The target is a PIN domain-containing protein from Alphaproteobacteria.

Target sequence: MASKPPVAVYDACVLYPFHLRNVLIQCAFDGLVEARWTDDIHDEWIRNLAANTQALPIERLIATRNRMKAVLPDADVSDYHRLIRNLRLPDLDDRHVLAAAIAGKASLIVTWNLRDFPGKRPCFLRCNQPVSG

Starting nanobody, numbered sequentially along the chain: QVKLEESGGGSVQAGGSLRLSCAASGHTLSNDVFGWFRQVPGKEREGVARILDDFGLIWYADSVRDRFTISQDNAKNTVYLQMNSLKLEDTAIYYCTLSKGAYYDRTGRVAVWGQGTQVTVSS

Modelled complex:
Amino acid sequence: MASKPPVAVYDACVLYPFHLRNVLIQCAFDGLVEARWTDDIHDEWIRNLAANTQALPIERLIATRNRMKAVLPDADVSDYHRLIRNLRLPDLDDRHVLAAAIAGKASLIVTWNLRDFPGKRPCFLRCNQPVSG
Amino acid sequence: QVKLEESGGGSVQAGGSLRLSCAASGHTLSNDVFGWFRQVPGKEREGVARILDDFGLIWYADSVRDRFTISQDNAKNTVYLQMNSLKLEDTAIYYCTLSKGAYYDRTGRVAVWGQGTQVTVSS
């Protein structure tokens, strides 16, 4: 009997870089992880890319999000906003990621910003990321 | 409603090769994942390979990596499994599958099963 893969929320910061995003999608397609994300997570990495890259029209970023959702249709988490008010984190804007992990029953958050997610559930994965890919 | 028809099964000596084909008919989508499972009698079905060609995504089970190759034709209506260096343990019923998005070794996520084709490897 095959073991179940861990359930992990992908934070916006690991979806922002193109090459890391593709590796993470492949990991989920391979069955190494059950990926989770929210529309708030997608809006965050899309907003940051659109702001930081003049040549990248937002329509292409939205199309990329739609393709990601099509590949991983079970990854979308909803109904987590009511959990946010009871969370205590150093950065208030990161509460939605932890709430998504709770609502999506994830044991992991894939991020390189461990300072914002102190050692309560879920367990965190840290990624070392080169700046330009 | 999509239907899957496998062909190309048969008997071969160990070390030999076979090529399985799976013809899909009906309405398919660009994010449909095609794949192959296999079942040895008395055991659970196990994933062999899967492909989502439009996204450049391919997966192989460790037991077949570097020996089997999954591919899809340009019209996206036929999926192939090239099986090389066949071993006795590759003997099984092979099922073509379609699922909506990625799946794991979980048969409950498969939306369509083919009827299966027997592959028998002998010494």

All structures and effects described here come from computer prediction and may not reflect real binding.

What verdict describes the predicted effect of Arg50Val and Arg109Tyr on the nanobody's binding? Decline. In CDR2, Arg50 lies against the target's Phe29 and hydrogen bonds to the backbone of Phe29 and Asp30. In CDR3, Arg109 forms a salt bridge with the target's Asp74. Valine cannot make those hydrogen bonds, and tyrosine has no positive charge. Either loss could matter, and the variant has no reliable pose. The starting sequence remains the working design.

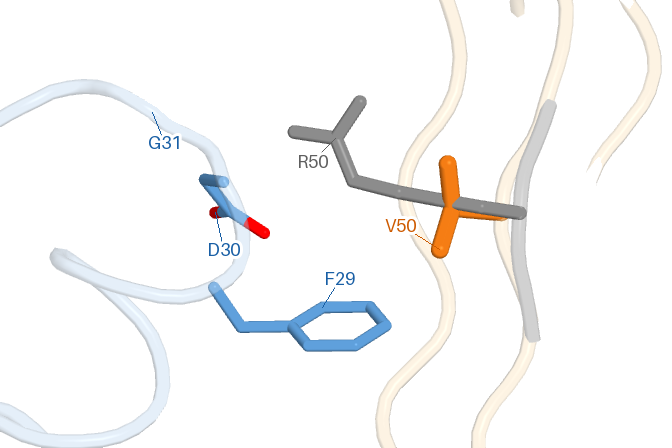
Arg50Val laid onto the earlier pose near Phe29, Asp30 and Gly31, with the old side chain gray, the new one orange and target residues blue. In every panel, a dashed line is a polar contact in that particular model; the discussion ignores those that don't recur across predictions.

Is the variant with Asn31Thr and Val33Ile, both in CDR1, predicted to bind less well than the working design? No, it binds better. Thr31 gives up asparagine's hydrogen bond to the backbone of the target's Ala70 but still rests against that residue. Ile33 keeps valine's contact with the target's Phe29 and offers the ring a little more hydrocarbon. The nanobody's Asp54 also gains a salt bridge with the target's Arg67. The credit cannot be divided, and both substitutions are kept.

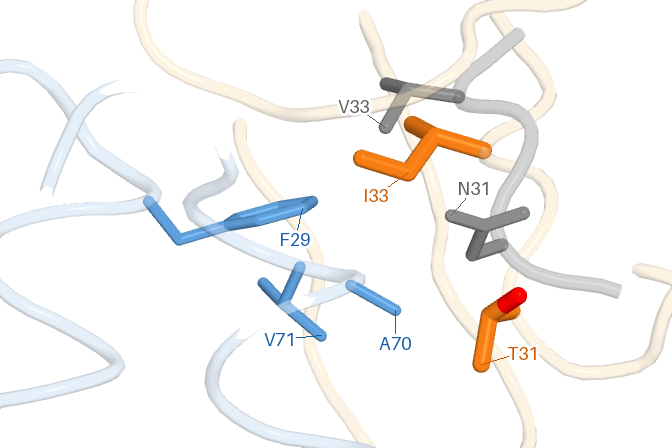
Asn31Thr and Val33Ile with the target's Phe29, Ala70 and Val71.

Should Gly101Ser in CDR3 be avoided? Yes, predicted binding drops sharply. Gly101 only grazes the target's Ala70, Val71 and Pro73, yet with serine there the complex cannot be modelled with confidence. Glycine has no side chain and allows backbone angles that other residues resist, so the loop may need either its small size or its flexibility. Glycine stays.

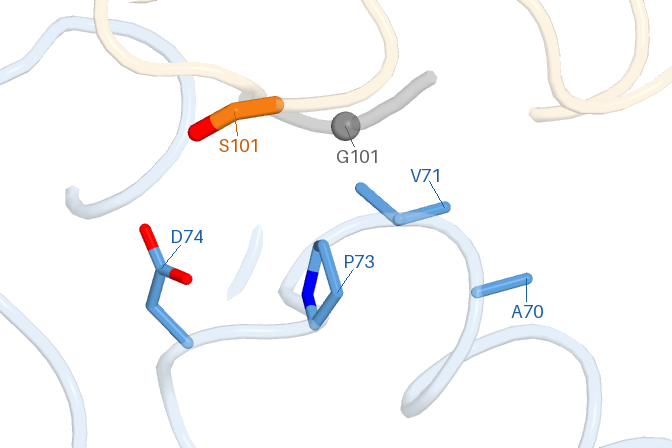
Gly101Ser with the target's Ala70, Val71, Pro73 and Asp74.

What do Tyr103His and Asp105Phe in CDR3 do to predicted binding? Harm, and a great deal of it. Tyr103 leans on the target's Asp74, while Asp105 hardly reaches the target's Met1. The pair shrinks one ring and swaps a small acid for a bulky hydrophobic group. No dependable pose emerges to show which is responsible, and both are dropped.

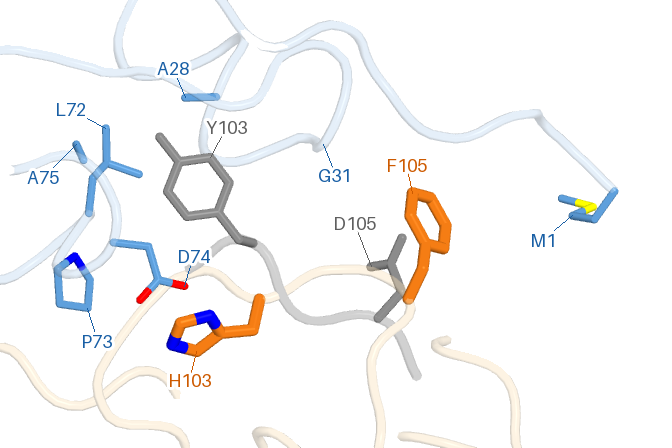
Tyr103His and Asp105Phe with target residues including Met1, Pro73 and Asp74.

Does Leu52Asn in CDR2 weaken predicted binding? No, it strengthens it. Leu52 packs against the target's Phe29 and Val71, whereas the polar asparagine only brushes them. Losing hydrophobic contact usually costs something, but here the nanobody's Phe55 picks up a contact with the target's Met68. Perhaps asparagine lets the loop settle differently, since its own contacts do not explain the gain. Asn52 joins the working design.

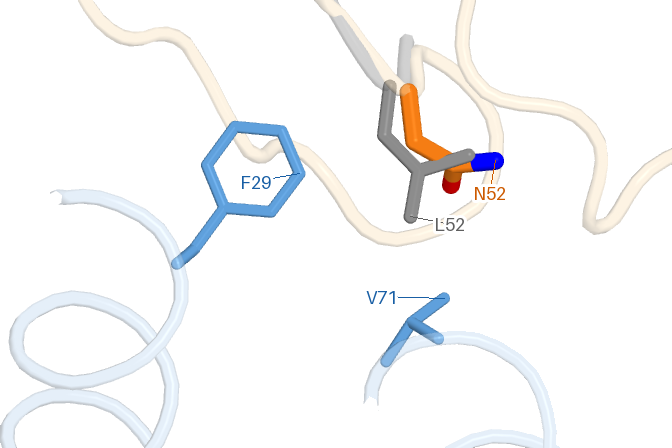
Leu52Asn with the target's Phe29 and Val71.

Is Gly56Asp in CDR2 a substitution to avoid? Yes, binding is expected to fall. Both glycine and aspartate make only glancing contact with the target's Gln26, but next door the nanobody's Phe55 loses its contact with the target's Ile25. A side chain at position 56 may bend the loop enough to shift its neighbor. The working design keeps glycine.

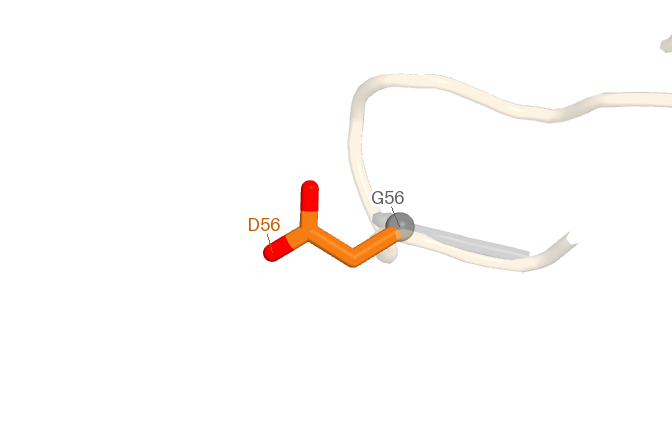
Gly56Asp, with no target residue close enough to be drawn.

Which word sums up the predicted binding consequence of Phe55Tyr in CDR2 with Gly101Pro in CDR3? Decline, and a steep one. Phe55 sits against the target's Ile25, Arg67, Met68 and Val71, a largely hydrophobic patch where tyrosine's hydroxyl may be unwelcome. Proline stiffens the backbone beside the target's Val71, at a position where serine alone was already costly. That could account for the loss of a credible pose, so this step says little about tyrosine. Neither is kept.

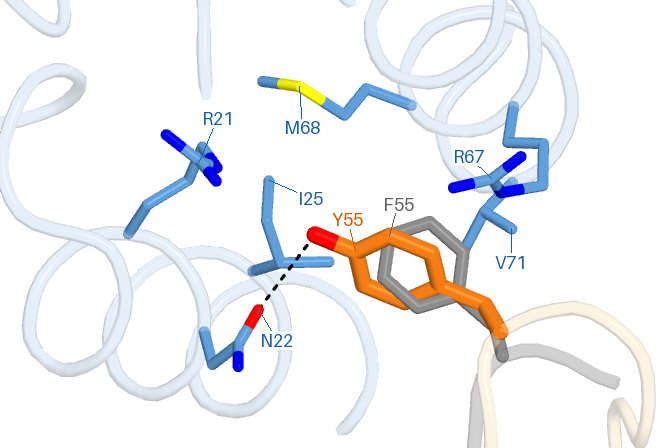
Phe55Tyr with target residues including Ile25, Arg67, Met68 and Val71.

Do Gly101Asn and Ala102Val in CDR3 leave the nanobody binding less well in the prediction? Yes, far less well. Ala102 touches the target's Phe29, and its backbone hydrogen bonds to the backbone of the target's Val71. Such a bond requires the chains to come close, which probably leaves little room for larger side chains here or at Gly101. The variant's pose is uncertain, and it is set aside.

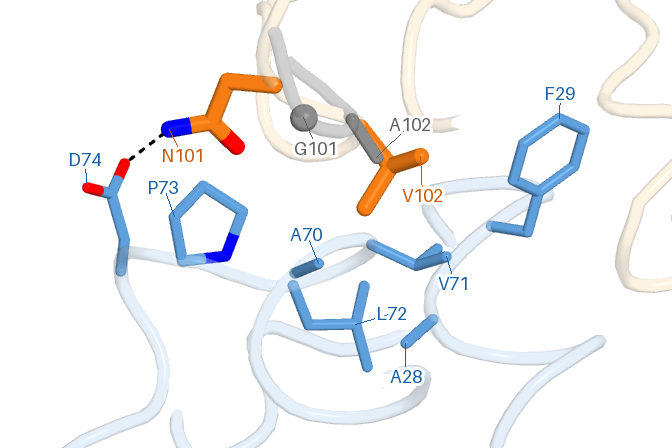
Gly101Asn and Ala102Val with target residues including Phe29, Val71 and Pro73.

Should Arg106Lys and Arg109Tyr in CDR3 be avoided? Yes, together they lower predicted binding. Position 106 has no consistent target contact at this point, with either arginine or lysine. Tyr109, however, trades the salt bridge to the target's Asp74 for a faint touch. The lost charge pair is the likelier cause, and a new contact between the nanobody's Leu57 and the target's Val71 does not make up the difference. Both arginines stay.

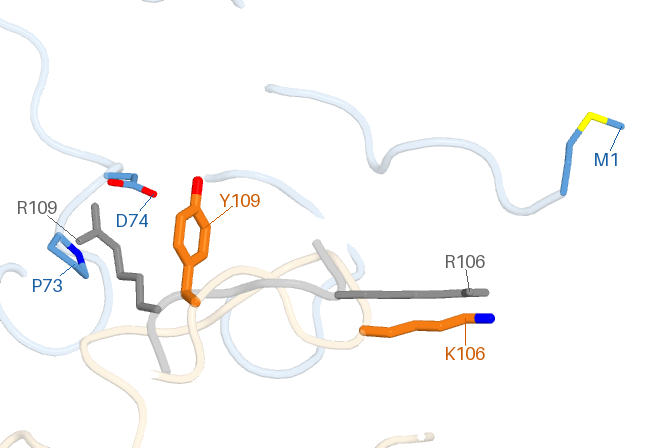
Arg106Lys and Arg109Tyr with the target's Met1, Pro73 and Asp74.

How would one word describe the modelled effect of Asp54Tyr in CDR2 with Tyr104Phe in CDR3? Decline. Tyr54 hydrogen bonds to the target's Arg67 and lies along it, but cannot reproduce aspartate's salt bridge. Phe104 loses tyrosine's contacts with the target's Glu34 and Asp74, acids that probably suit a hydroxyl-bearing ring better. The nanobody's Ser30 and Thr31 gain contacts with the target's Arg67 and Val71 respectively, apparently too little to compensate. The working design is unchanged.

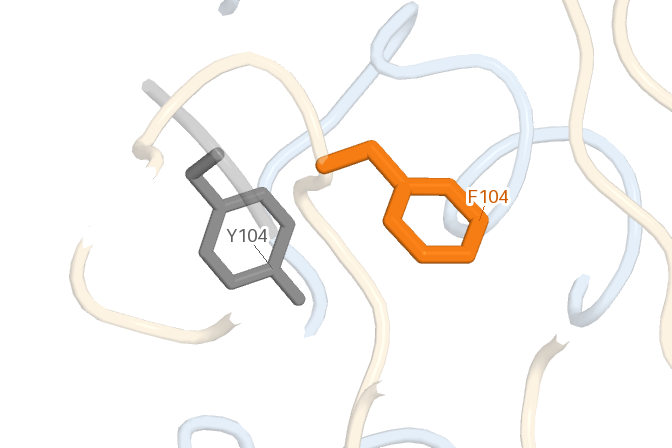
Tyr104Phe with the old binder laid onto the new pose and no target residue close enough to be drawn.

Is the CDR3 variant Tyr103Arg expected to bind less well than the working design? No, better. Tyr103 by now has no stable contact with the target, whereas arginine reaches the target's Asp74 and forms a salt bridge. A long, positive side chain is a natural partner for this acid, and that probably drives the gain. Meanwhile, the nanobody's Arg106 gains a hydrogen bond to the backbone of the target's Asp30, and its Trp59 loses one. Arg103 is carried forward.

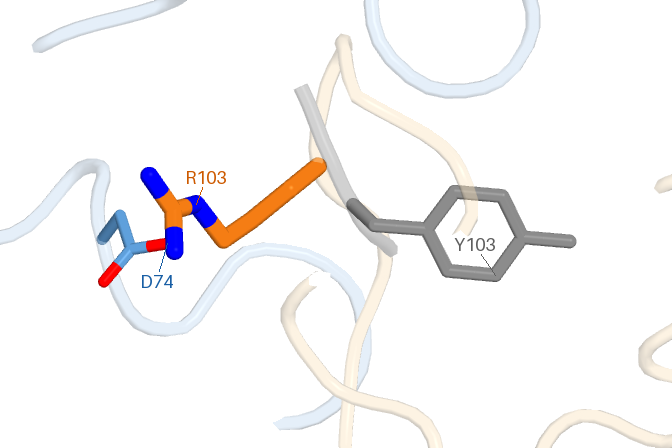
Tyr103Arg with the target's Asp74.

Are Leu57Ile and Ile58Val in CDR2 best avoided? Yes, predicted binding falls a long way. Leu57 nestles among the target's Ile25, Gln26, Phe29 and Val71, and the backbone of Ile58 hydrogen bonds to the target's Gln26. Both swaps look conservative, yet no trustworthy pose remains. Isoleucine branches closer to the backbone than leucine and may fit this spot poorly, though Val58 could also contribute. Both are discarded.

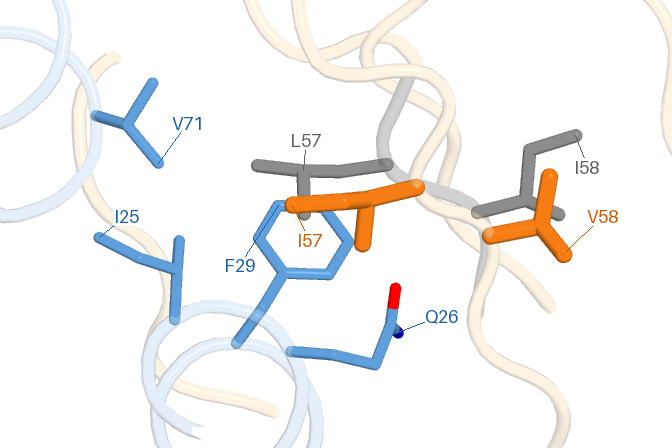
Leu57Ile and Ile58Val with the target's Ile25, Gln26, Phe29 and Val71.

What verdict fits the predicted effect of Trp59Arg in CDR2 with Lys100Tyr in CDR3? Loss, and a large one. Trp59 lays its broad ring against the target's Phe29 and Asp30, while Lys100 just skims the target's Pro73. Arginine might seem a good partner for that aspartate, but it gives up the aromatic surface. With two substitutions and no convincing pose, that explanation is tentative. Neither is adopted.

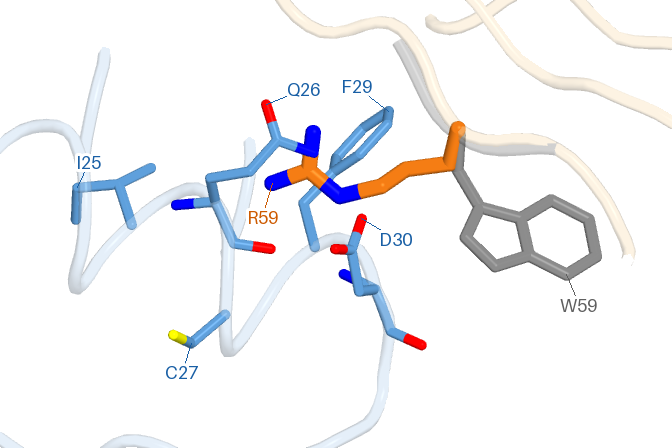
Trp59Arg laid onto the earlier pose near target residues including Gln26, Phe29 and Asp30.

Do Asn52Val in CDR2 and Lys100Ile in CDR3 reduce predicted binding? Yes, greatly. Val52 restores packing against the target's Phe29, while Ile100 lacks even lysine's slight contact with the target's Pro73. The nanobody's Arg109 also loses touch with that proline, although its Thr31 gains the target's Val71. These shifts do not readily explain so large a drop, but as with leucine, closer hydrophobic contact at position 52 does not bring a better design. Asn52 and Lys100 stay.

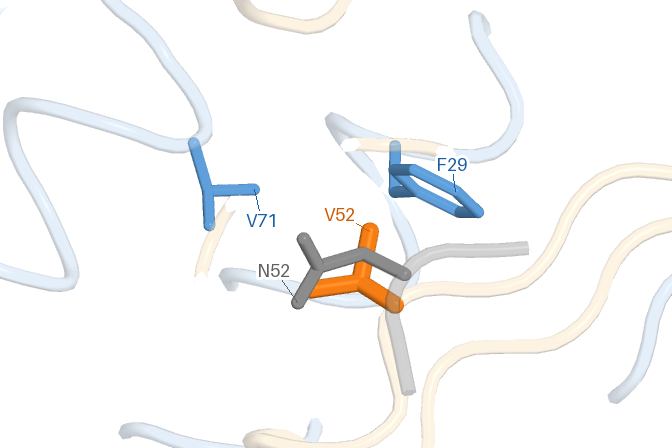
Asn52Val with the target's Phe29 and Val71.

Should Phe55Leu in CDR2 with Asp105Ala in CDR3 be avoided? No, the pair boosts predicted binding. Leu55 keeps phenylalanine's contacts with the target's Arg67 and Val71 but lets go of Ile25 and Met68. Position 105 has no regular target contact before or after, though alanine removes a negative charge from a loop that faces the target's Asp74.

Elsewhere, the nanobody's Arg50 regains a hydrogen bond to the backbone of the target's Asp30, and its Arg106 settles against the target's Gly31. Arg103 packs less closely on the target's Asp74 but keeps the salt bridge, and Tyr104 leaves the target's Lys4 and Pro5. The gain cannot be assigned to either substitution, and both enter the working design.

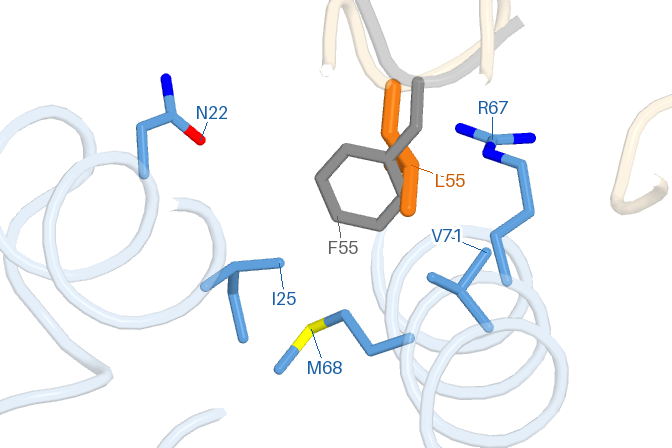
Phe55Leu with target residues including Ile25, Arg67, Met68 and Val71.

What is the predicted consequence of Arg50Ala in CDR2 with Ala102Leu in CDR3? Decline, by a wide margin. Alanine cannot supply Arg50's hydrogen bonds to the backbone of the target's Phe29 and Asp30. Leucine adds bulk where Ala102 comes close to the target's Phe29 and Val71. Either could explain why no reliable pose is found, and both are left out.

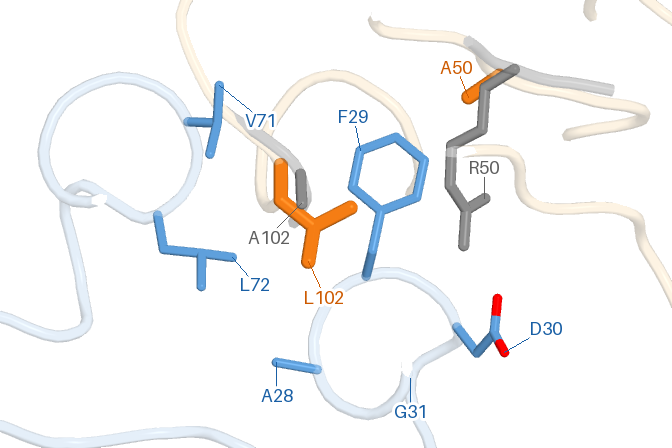
Arg50Ala and Ala102Leu with target residues including Phe29, Asp30 and Val71.

The best design overall carries Asn31Thr, Val33Ile, Leu52Asn, Phe55Leu, Tyr103Arg and Asp105Ala. It is predicted to bind far better than the start, with a confidently modelled interface.

Final sequence: QVKLEESGGGSVQAGGSLRLSCAASGHTLSTDIFGWFRQVPGKEREGVARINDDLGLIWYADSVRDRFTISQDNAKNTVYLQMNSLKLEDTAIYYCTLSKGARYARTGRVAVWGQGTQVTVSS

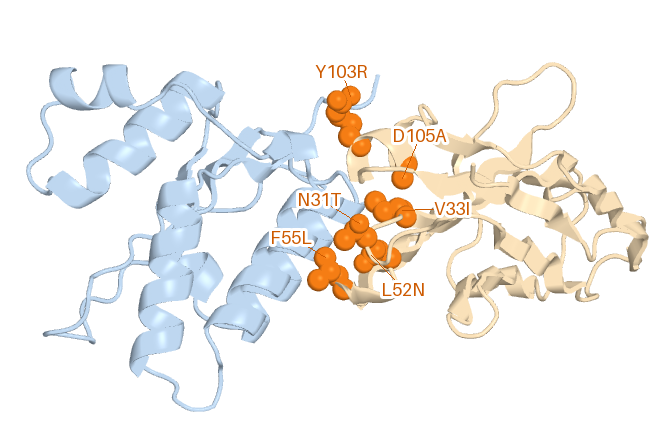
The final complex, with the target pale blue, the nanobody pale orange and the side chains that differ from the start as orange spheres.

The predictions favor a binder that surrounds the target's Phe29 and Val71 with well-fitting hydrophobic groups. Ile33, Leu57, Trp59 and Ala102 meet the former, Leu55 meets the latter, and Thr31 rests on the target's nearby Arg67 and Ala70. Hydrogen bonds secure this patch, from Arg50 to the backbone of the target's Phe29 and Asp30, from the Ile58 backbone to the target's Gln26, and from the Ala102 backbone to that of the target's Val71. Around it, the predictions favor complementary charges: an acid at position 54 for the target's Arg67, and arginine at 103, with Arg109 retained, for the target's Asp74.

The clearest things to avoid are replacing Gly101 or putting aspartate at position 56, and asparagine is preferred to leucine at 52. Evidence from paired substitutions also argues against shortening Arg50, enlarging Ala102, or replacing Leu57, Trp59 or Lys100. In these models, leaving the loops their shape seems to matter as much as adding contact.